Scientist: The target is a glutaredoxin from Caudoviricetes: MNFTVYSKDGCPYCTQVKRVLDLCNFKYQEYKLDEHFDRFAFYEEFGGNATFPQILLNNKKLGGCTDTVKYLKEHNLLDGSRRHTS
The starting antibody Fv, numbered sequentially along each chain, is: VH: QVQLVESGGGVVRPGRSLRLSCAASGFTFSRYEMNWVRQAPGKGLEWVAYISYDGRDKYYRDSVKGRFTISRDDSKNTLYLQMNSLRTEDTAVYYCARSGYLRPISPNPDDRTAVWGLGTTVTVSS VL: DIVMTQSPLSLSVTPGEPASISCRSSQSVLLADAFDWLDWYLQKPGHSPQLLIYLASKRASGVPDRFSGSGSGTEYTLKISRVEAEDVGVYYCMQNLLFPWTFGQGTKLEIK

Predicted structure:
């Protein structure tokens, strides 16, 4: 399972979603605003009303922090005790 | 064996600066997010600042924004708090705190437990 | 800011009897019906704080099972099933869902 997090500095929900992924023992690739992408590219990809963070699982857009946690709960992915971190 | 030792406290006049240090040992410092928390004499606990494991995310309580800077040096296993323009209301014991959030997560419950140092005292008085 | 309100602020307990401390948040600290970002700390006299409970209900390593946490959303409770002399100190709840992270004002527990 490959998570991707589109984040920015000064984004508390970006911090929280990363904590959730760590608690669930998932690895993720993080891309940061103004380091890896700009706001134009972000809004083209996620829509003009999109907020931070935006999370993908593989190529599926999960949404923001709350949407991601809800997805993990609905798919019984919250327990990371047997998950490999490679 | 997990240990956090703060230093750099002292007595200073308002408007001066201090730099607090927190030496970490007994755990992999670079995996952990870190915090500063303070306690004024006879008062409760007050969160001051946060830094992520990679040092990229920093958050501050409003009363210290622009005056305090949290930083970390993973090669020295040390957390810092640079405190500029000190005020009398900054008088407190300052604790270095390791949260239970680390990357990657550990199956060992001891690694997932928050640990606080013994504190260092900052007194700002005229 | 999320305001954390503890009650009672002071508690005097006969050894061996139960104690209960409540913590109310000004807004929900439950994320997506999955995580209650609420911790409990004990600060014994002359010591730095130590974690008792994290995520509202999980005991930290080495914490006796007489300590338990419950609640969700905006109301949380720390219970001590049988108070012992070593449990004396000030108990704090703390939310770490949203910055600034905030503590309750503390509950001082004393032995009668």
């Amino acid at each position: 399972m490959n998570f991707t997090v589109y984040s920015k500095d000064g984004c508390p929900y970006c911090t929280q979603v990363k904590r959730v992924l760590d608690l669930c023992n998932f690895k993720y690739q993080e891309y940061k605003l103004d380091e890896h992408f700009d706001r134009f590219a972000f809004y083209e990809e996620f829509g003009g009303n999109a907020t931070f963070p935006q999370i993908l699982l593989n190529n599926k857009k999960l949404g923001g922090c709350t949407d991601t946690v809800k997805y993990l709960k609905e798919h019984n992915l919250l327990d990371g005790s047997r998950r490999h971190t490679s | 064996q997990v240990q956090l030792v703060e230093s750099g406290g002292g007595v200073v006049r308002p408007g001066r600066s201090l730099r607090l240090s927190c030496a970490a040992s007994g755990f992999t410092f670079s995996r952990y997010e870190m915090n500063w928390v303070r306690q004024a004499p006879g008062k409760g606990l007050e969160w001051v600042a946060y830094i992520s494991y990679d040092g990229r995310d920093k958050y501050y309580r409003d009363s210290v924004k622009g005056r305090f800077t949290i930083s970390r040096d993973d090669s020295k296993n040390t957390l810092y708090l640079q405190m500029n323009s000190l005020r009398t209301e900054d008088t407190a014991v300052y604790y270095c705190a390791r949260s239970g959030y680390l990357r990657p997560i550990s199956p060992n419950p001891d690694d997932r437990t928050a640990v606080w140092g013994l504190g260092t005292t900052v007194t700002v008085s005229s | 800011d999320i305001v954390m309100t503890q009650s009672p602020l002071s508690l005097s307990v006969t050894p061996g009897e139960p104690a209960s401390i409540s913590c109310r948040s000004s807004q929900s600290v439950l994320l997506a019906d999955a995580f209650d970002w609420l911790d409990w700390y004990l600060q014994k006299p002359g010591h730095s704080p130590q974690l008792l409970i994290y995520l509202a209900s999980k005991r930290a390593s080495g914490v006796p099972d007489r300590f338990s946490g419950s609640g969700s959303g905006t109301e949380y409770t720390l219970k001590i099933s049988r108070v012992e002399a070593e449990d004396v100190g000030v108990y704090y709840c703390m939310q770490n869902l949203l910055f600034p992270w905030t503590f309750g004002q503390g509950t001082k527990l004393e032995i009668k």
Everything said here about structures and binding comes from computational predictions, not measurements.

What does heavy-chain R103L + light-chain W37N + light-chain L97N do?

Colleague: It is predicted to be deleterious. Heavy-chain L103 keeps the arginine's contact with target Y28 but loses D22. Light-chain W37 lay against target R19 and L23, whereas asparagine only grazes L23, and light-chain N97 loses a backbone hydrogen bond to target Q16. The pose also shifts, so no single change can be blamed.

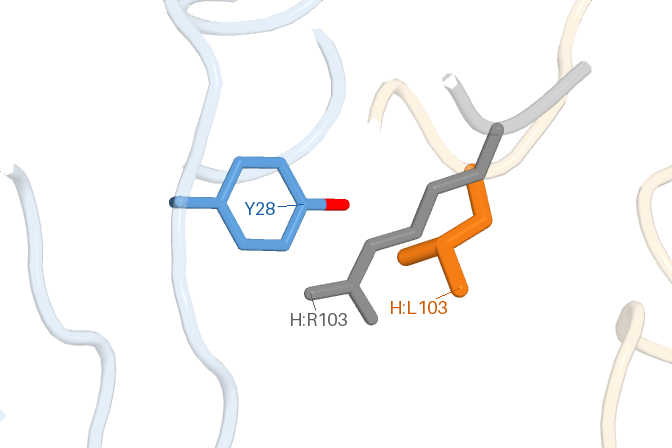
Heavy-chain R103L near target Y28, with the old binder overlaid on the new pose, the old side chain gray, the new one orange and target residues blue. These views use one predicted model apiece and draw its polar contacts as dashes; the discussion ignores those that don't recur across predictions.

Scientist: What about light-chain D33A + L97I?

Colleague: By the model, this mutant is less likely to bind than the start. The backbone hydrogen bonds to target K73 and Q16 survive, but isoleucine loses leucine's packing against Q16. Its different branching may fit poorly, or removing a negative charge near K73 may matter.

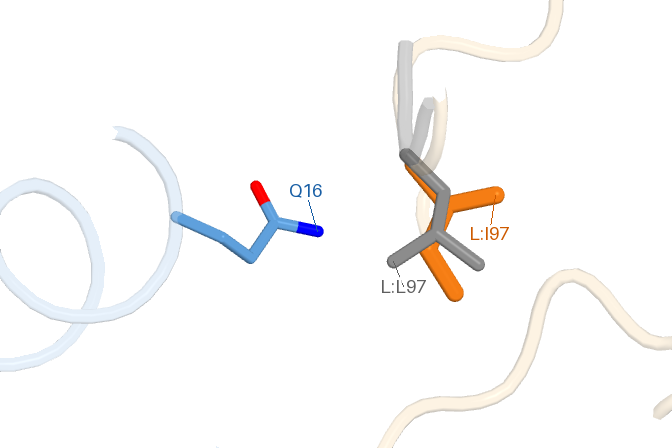
Light-chain L97I beside target Q16.

Scientist: And heavy-chain D57I + Y59L?

Colleague: That pair is predicted to be deleterious. Heavy-chain D57 formed salt bridges with target K18 and K32. Heavy-chain Y59 rested on target G10 and P12 while hydrogen bonding to T15 and the C11 backbone. The aliphatic replacements cannot make those polar interactions and hardly reach the target.

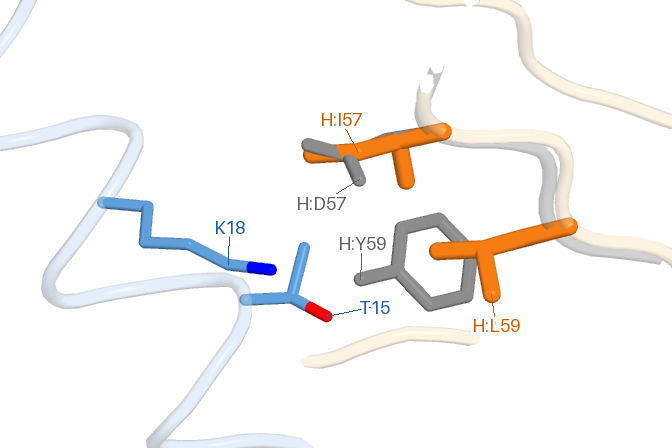
Heavy-chain D57I + Y59L near target T15 and K18, with the old binder overlaid on the new pose.

Scientist: How does heavy-chain R103S + light-chain A32G fare?

Colleague: It is predicted to be beneficial and becomes the working design. Serine gives up the arginine's packing against target D22 and Y28, and glycine trades alanine's contact with target V69 for faint ones along that stretch. Both changes reduce contact, so the contacts do not explain the gain.

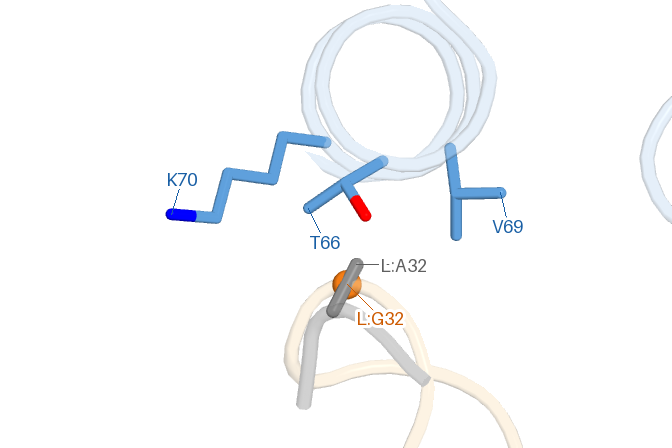
Light-chain A32G beside target T66, V69 and K70.

Scientist: What happens with heavy-chain P104K + light-chain W37Q?

Colleague: The model makes this mutant far less likely to bind. Lysine loses the proline's contact with target Y28. Glutamine only brushes target R19 and L23, where tryptophan sat against Q16 and L23, and light-chain L97 and L98 lose their packing with target Q16 and Y13. A broad ring probably covers this helix better, though neither change is tested alone.

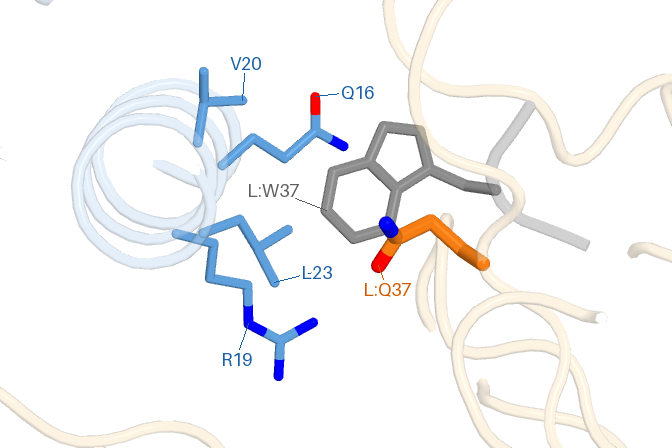
Light-chain W37Q among target Q16, R19, V20 and L23.

Scientist: And heavy-chain E33D + heavy-chain Y59R + light-chain L55V?

Colleague: Together they are predicted to be deleterious. Aspartate keeps the charge of heavy-chain E33 but loses its salt bridge to target R19, presumably because it is shorter. Arginine bonds to the target G10 backbone in place of tyrosine's contacts with C11, P12 and T15. The smaller valine scarcely reaches target L23. New contacts, including a salt bridge from heavy-chain R56 to target D9, apparently do not compensate.

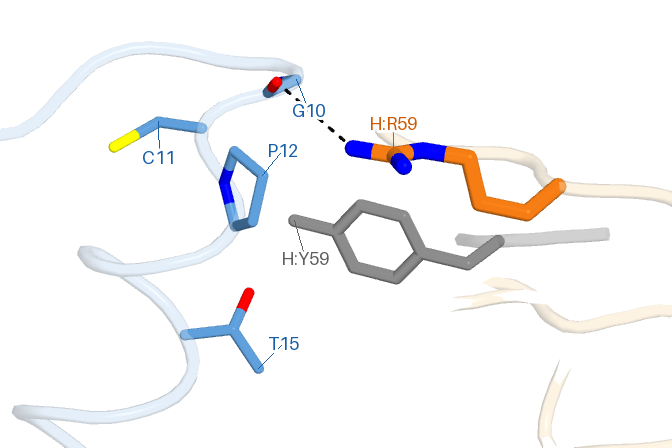
Heavy-chain Y59R beside target G10, C11, P12 and T15.

Scientist: What of heavy-chain Y59R + heavy-chain Y101L + light-chain G32A?

Colleague: Binding is less likely, by the model. Arginine again lacks tyrosine's hydrogen bonds to target C11 and T15, and heavy-chain L101 loses the ring's contact with target R19. The restored light-chain alanine sits against target T66 and V69, but its own effect cannot be separated.

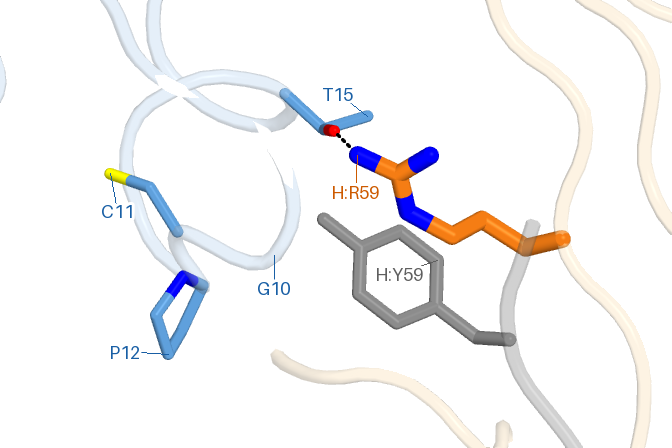
Heavy-chain Y59R with target G10, C11, P12 and T15.

Scientist: How about heavy-chain P104R + R112Y?

Colleague: This mutant is more likely to bind, by the model, and both changes join the working design. Heavy-chain R104 loses the proline's packing against target Y28 and only skims D22. Heavy-chain Y112 has no lasting target contact, where arginine had a marginal one with D22. These contacts offer no clear reason for the improvement.

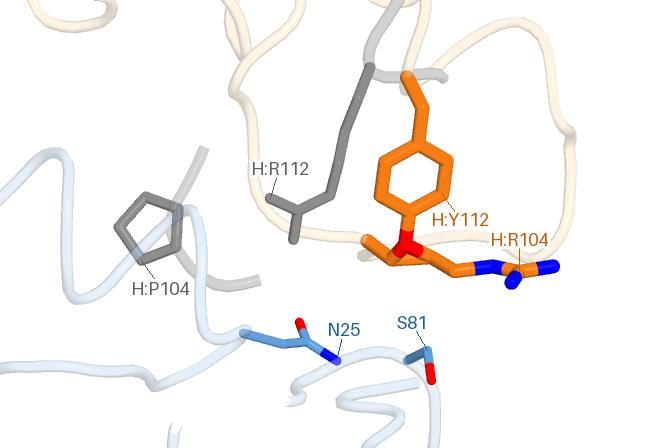
Heavy-chain P104R + R112Y near target N25 and S81, with the old binder overlaid on the new pose.

Scientist: What does heavy-chain Y32F + G100I + S103R do?

Colleague: The set is predicted to be beneficial, and all three are carried forward. Heavy-chain positions 32 and 100 have no steady target contact before or after, and 103 stays marginally in touch with target D22. However, heavy-chain R104 now lies against target N25 and hydrogen bonds to it. The changes may act indirectly, by shaping the CDR-H3 loop.

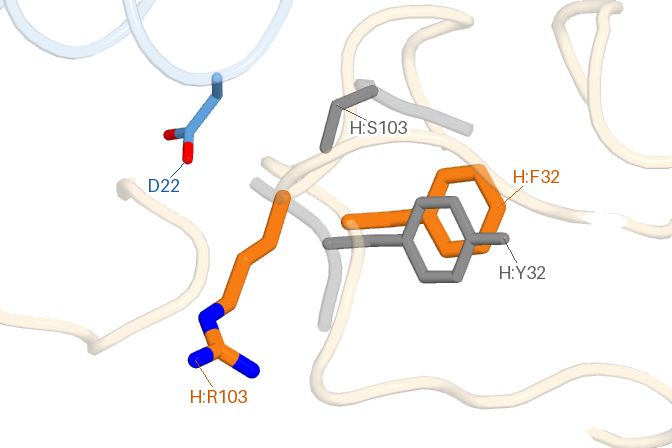
Heavy-chain S103R + Y32F with target D22, with the old binder overlaid on the new pose.

Scientist: And heavy-chain R104Y + light-chain F99S?

Colleague: The predicted effect is deleterious. The arginine stretched along target N25, F26 and K27, bonding to N25, while tyrosine merely grazes D22. Serine loses phenylalanine's slight contacts with target P12 and T15, and heavy-chain Y50 and D57 also let go of T15. Either set of losses could be responsible.

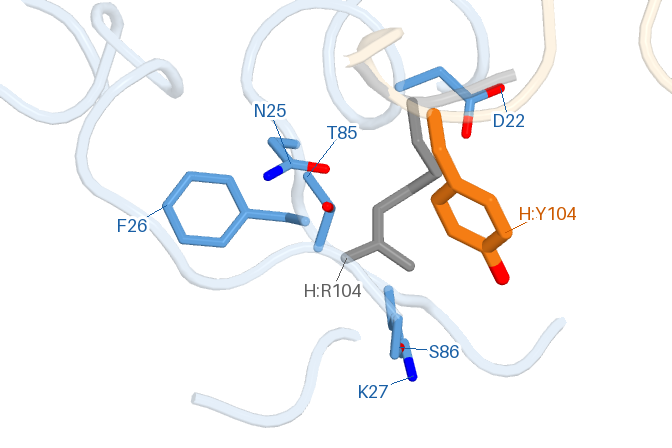
Heavy-chain R104Y near target D22, N25, F26 and K27.

Scientist: What about heavy-chain Y50T + light-chain F99N + light-chain W101E?

Colleague: That is predicted to be strongly deleterious. Threonine loses tyrosine's contact with target T15, and asparagine makes no steady contact. Glutamate does form a salt bridge with target R19, where tryptophan lay before, but heavy-chain D57 loses its hold on T15. One new charge pair seems a poor exchange for three aromatic side chains.

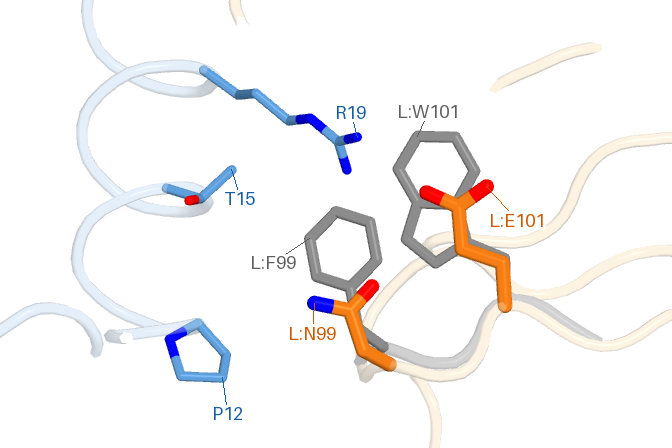
Light-chain W101E + F99N near target P12, T15 and R19.

Scientist: How does heavy-chain Y53K + I105D compare?

Colleague: It is predicted to be neutral, so the working design stays. Lysine swaps a hydrogen bond to target Y28 for a salt bridge with D22, and aspartate gives up isoleucine's packing against target N25 and G80. Heavy-chain L102 and R103 gain contacts while heavy-chain R104 loses its bond to N25, so gains and losses may cancel.

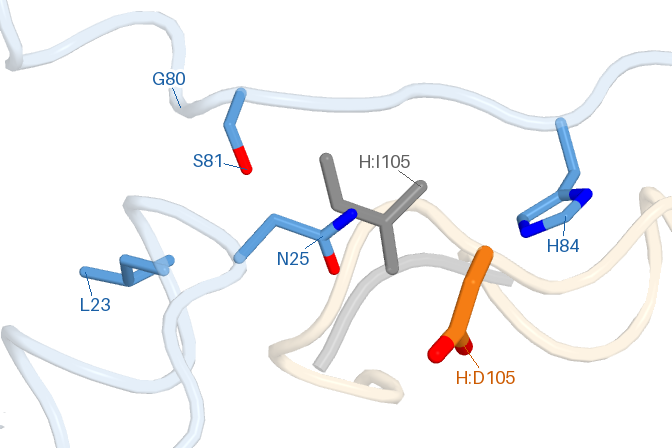
Heavy-chain I105D near target L23, N25, G80, S81 and H84.

Scientist: And heavy-chain Y53R + D57N?

Colleague: By the model, it is much less likely to bind. Arginine makes the same trade as lysine, target Y28 for D22, and heavy-chain R104 again loses its bond to target N25. Asparagine bonds to the target G10 backbone but forfeits aspartate's T15 contacts and its salt bridges with K18 and K32. Since the lysine mutant was neutral, that lost charge is the likelier cause, although it is not isolated.

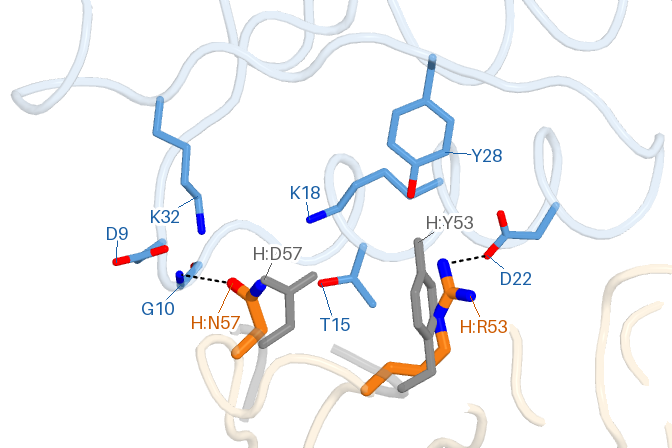
Heavy-chain D57N + Y53R among target G10, T15, K18, D22, Y28 and K32.

Scientist: What happens with heavy-chain Y59I + Y101D?

Colleague: These changes are predicted to be deleterious. Isoleucine still meets target T15 but loses tyrosine's hydrogen bonds and its contacts with G10 and P12. Aspartate makes no salt bridge with target R19, which the old ring just reached. Heavy-chain Y53 and R104 also lose their bonds to target Y28 and N25.

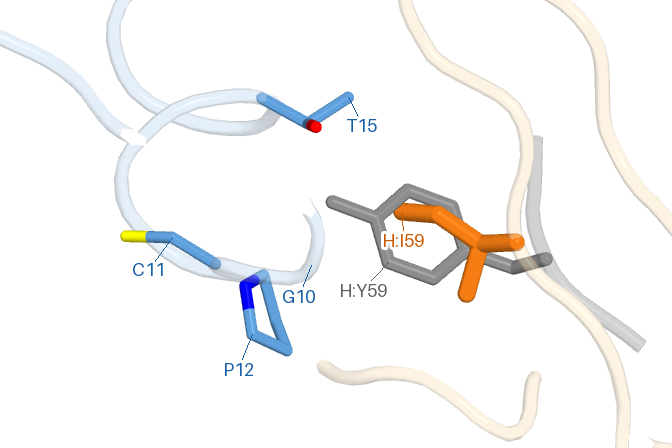
Heavy-chain Y59I beside target G10, C11, P12 and T15.

Scientist: And light-chain W37Y + W101D?

Colleague: The model finds this mutant less likely to bind. Tyrosine keeps contact with target Q16 and adds a hydrogen bond, but no longer covers R19 and L23. Aspartate has no lasting target contact. Both tryptophans are thus gone from R19, which plausibly outweighs the new bond.

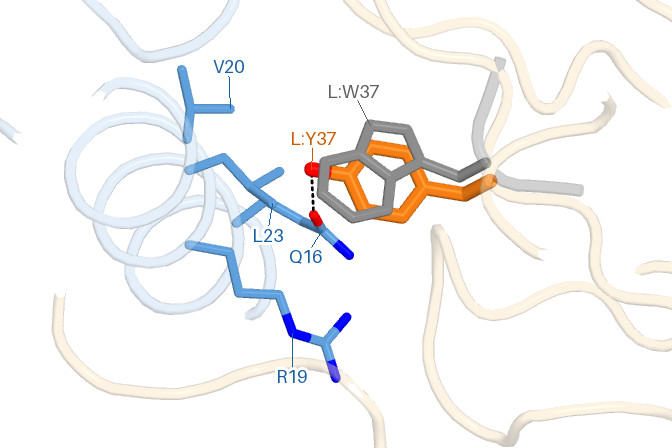
Light-chain W37Y among target Q16, R19, V20 and L23.

Scientist: Which design is best overall?

Colleague: The working design with heavy-chain Y32F + G100I + P104R + R112Y and light-chain A32G, heavy-chain 103 having returned to arginine. By the model, it is far more likely to bind than the start. Its sequence is: VH: QVQLVESGGGVVRPGRSLRLSCAASGFTFSRFEMNWVRQAPGKGLEWVAYISYDGRDKYYRDSVKGRFTISRDDSKNTLYLQMNSLRTEDTAVYYCARSIYLRRISPNPDDYTAVWGLGTTVTVSS VL: DIVMTQSPLSLSVTPGEPASISCRSSQSVLLGDAFDWLDWYLQKPGHSPQLLIYLASKRASGVPDRFSGSGSGTEYTLKISRVEAEDVGVYYCMQNLLFPWTFGQGTKLEIK

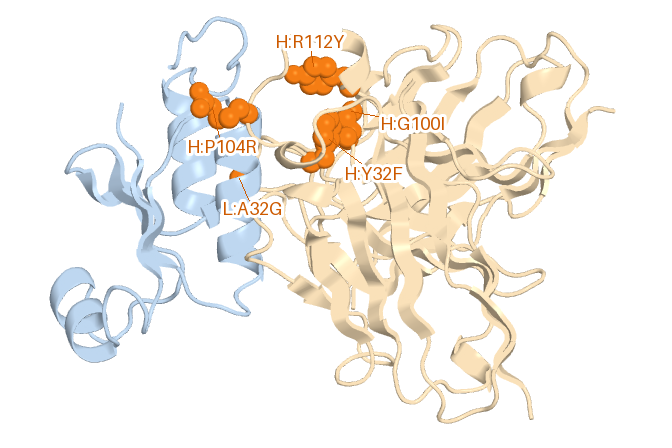
The whole final complex, with the target pale blue, the binder pale orange and side chains that differ from the start as orange spheres.

Scientist: So what does this target want from a binder?

Colleague: Every mutant combines changes, so these preferences are inferences. The predictions favor heavy-chain acids that reach the target's basic residues: E33 for R19, and D57 for K18 and K32. They favor heavy-chain Y59, whose ring and hydroxyl suit the target from G10 to T15, and heavy-chain R104 along the target's N25 loop. They also favor light-chain W37 and W101 around target R19, while light-chain F35, never varied, covers the hydrophobic patch of target V20, L23, V69 and L78.

They disfavor shortening or neutralizing those acids and replacing those aromatics with smaller or polar residues, even when a new hydrogen bond or salt bridge appears. The predicted gains come from keeping that core and changing loop positions that have little direct contact with the target.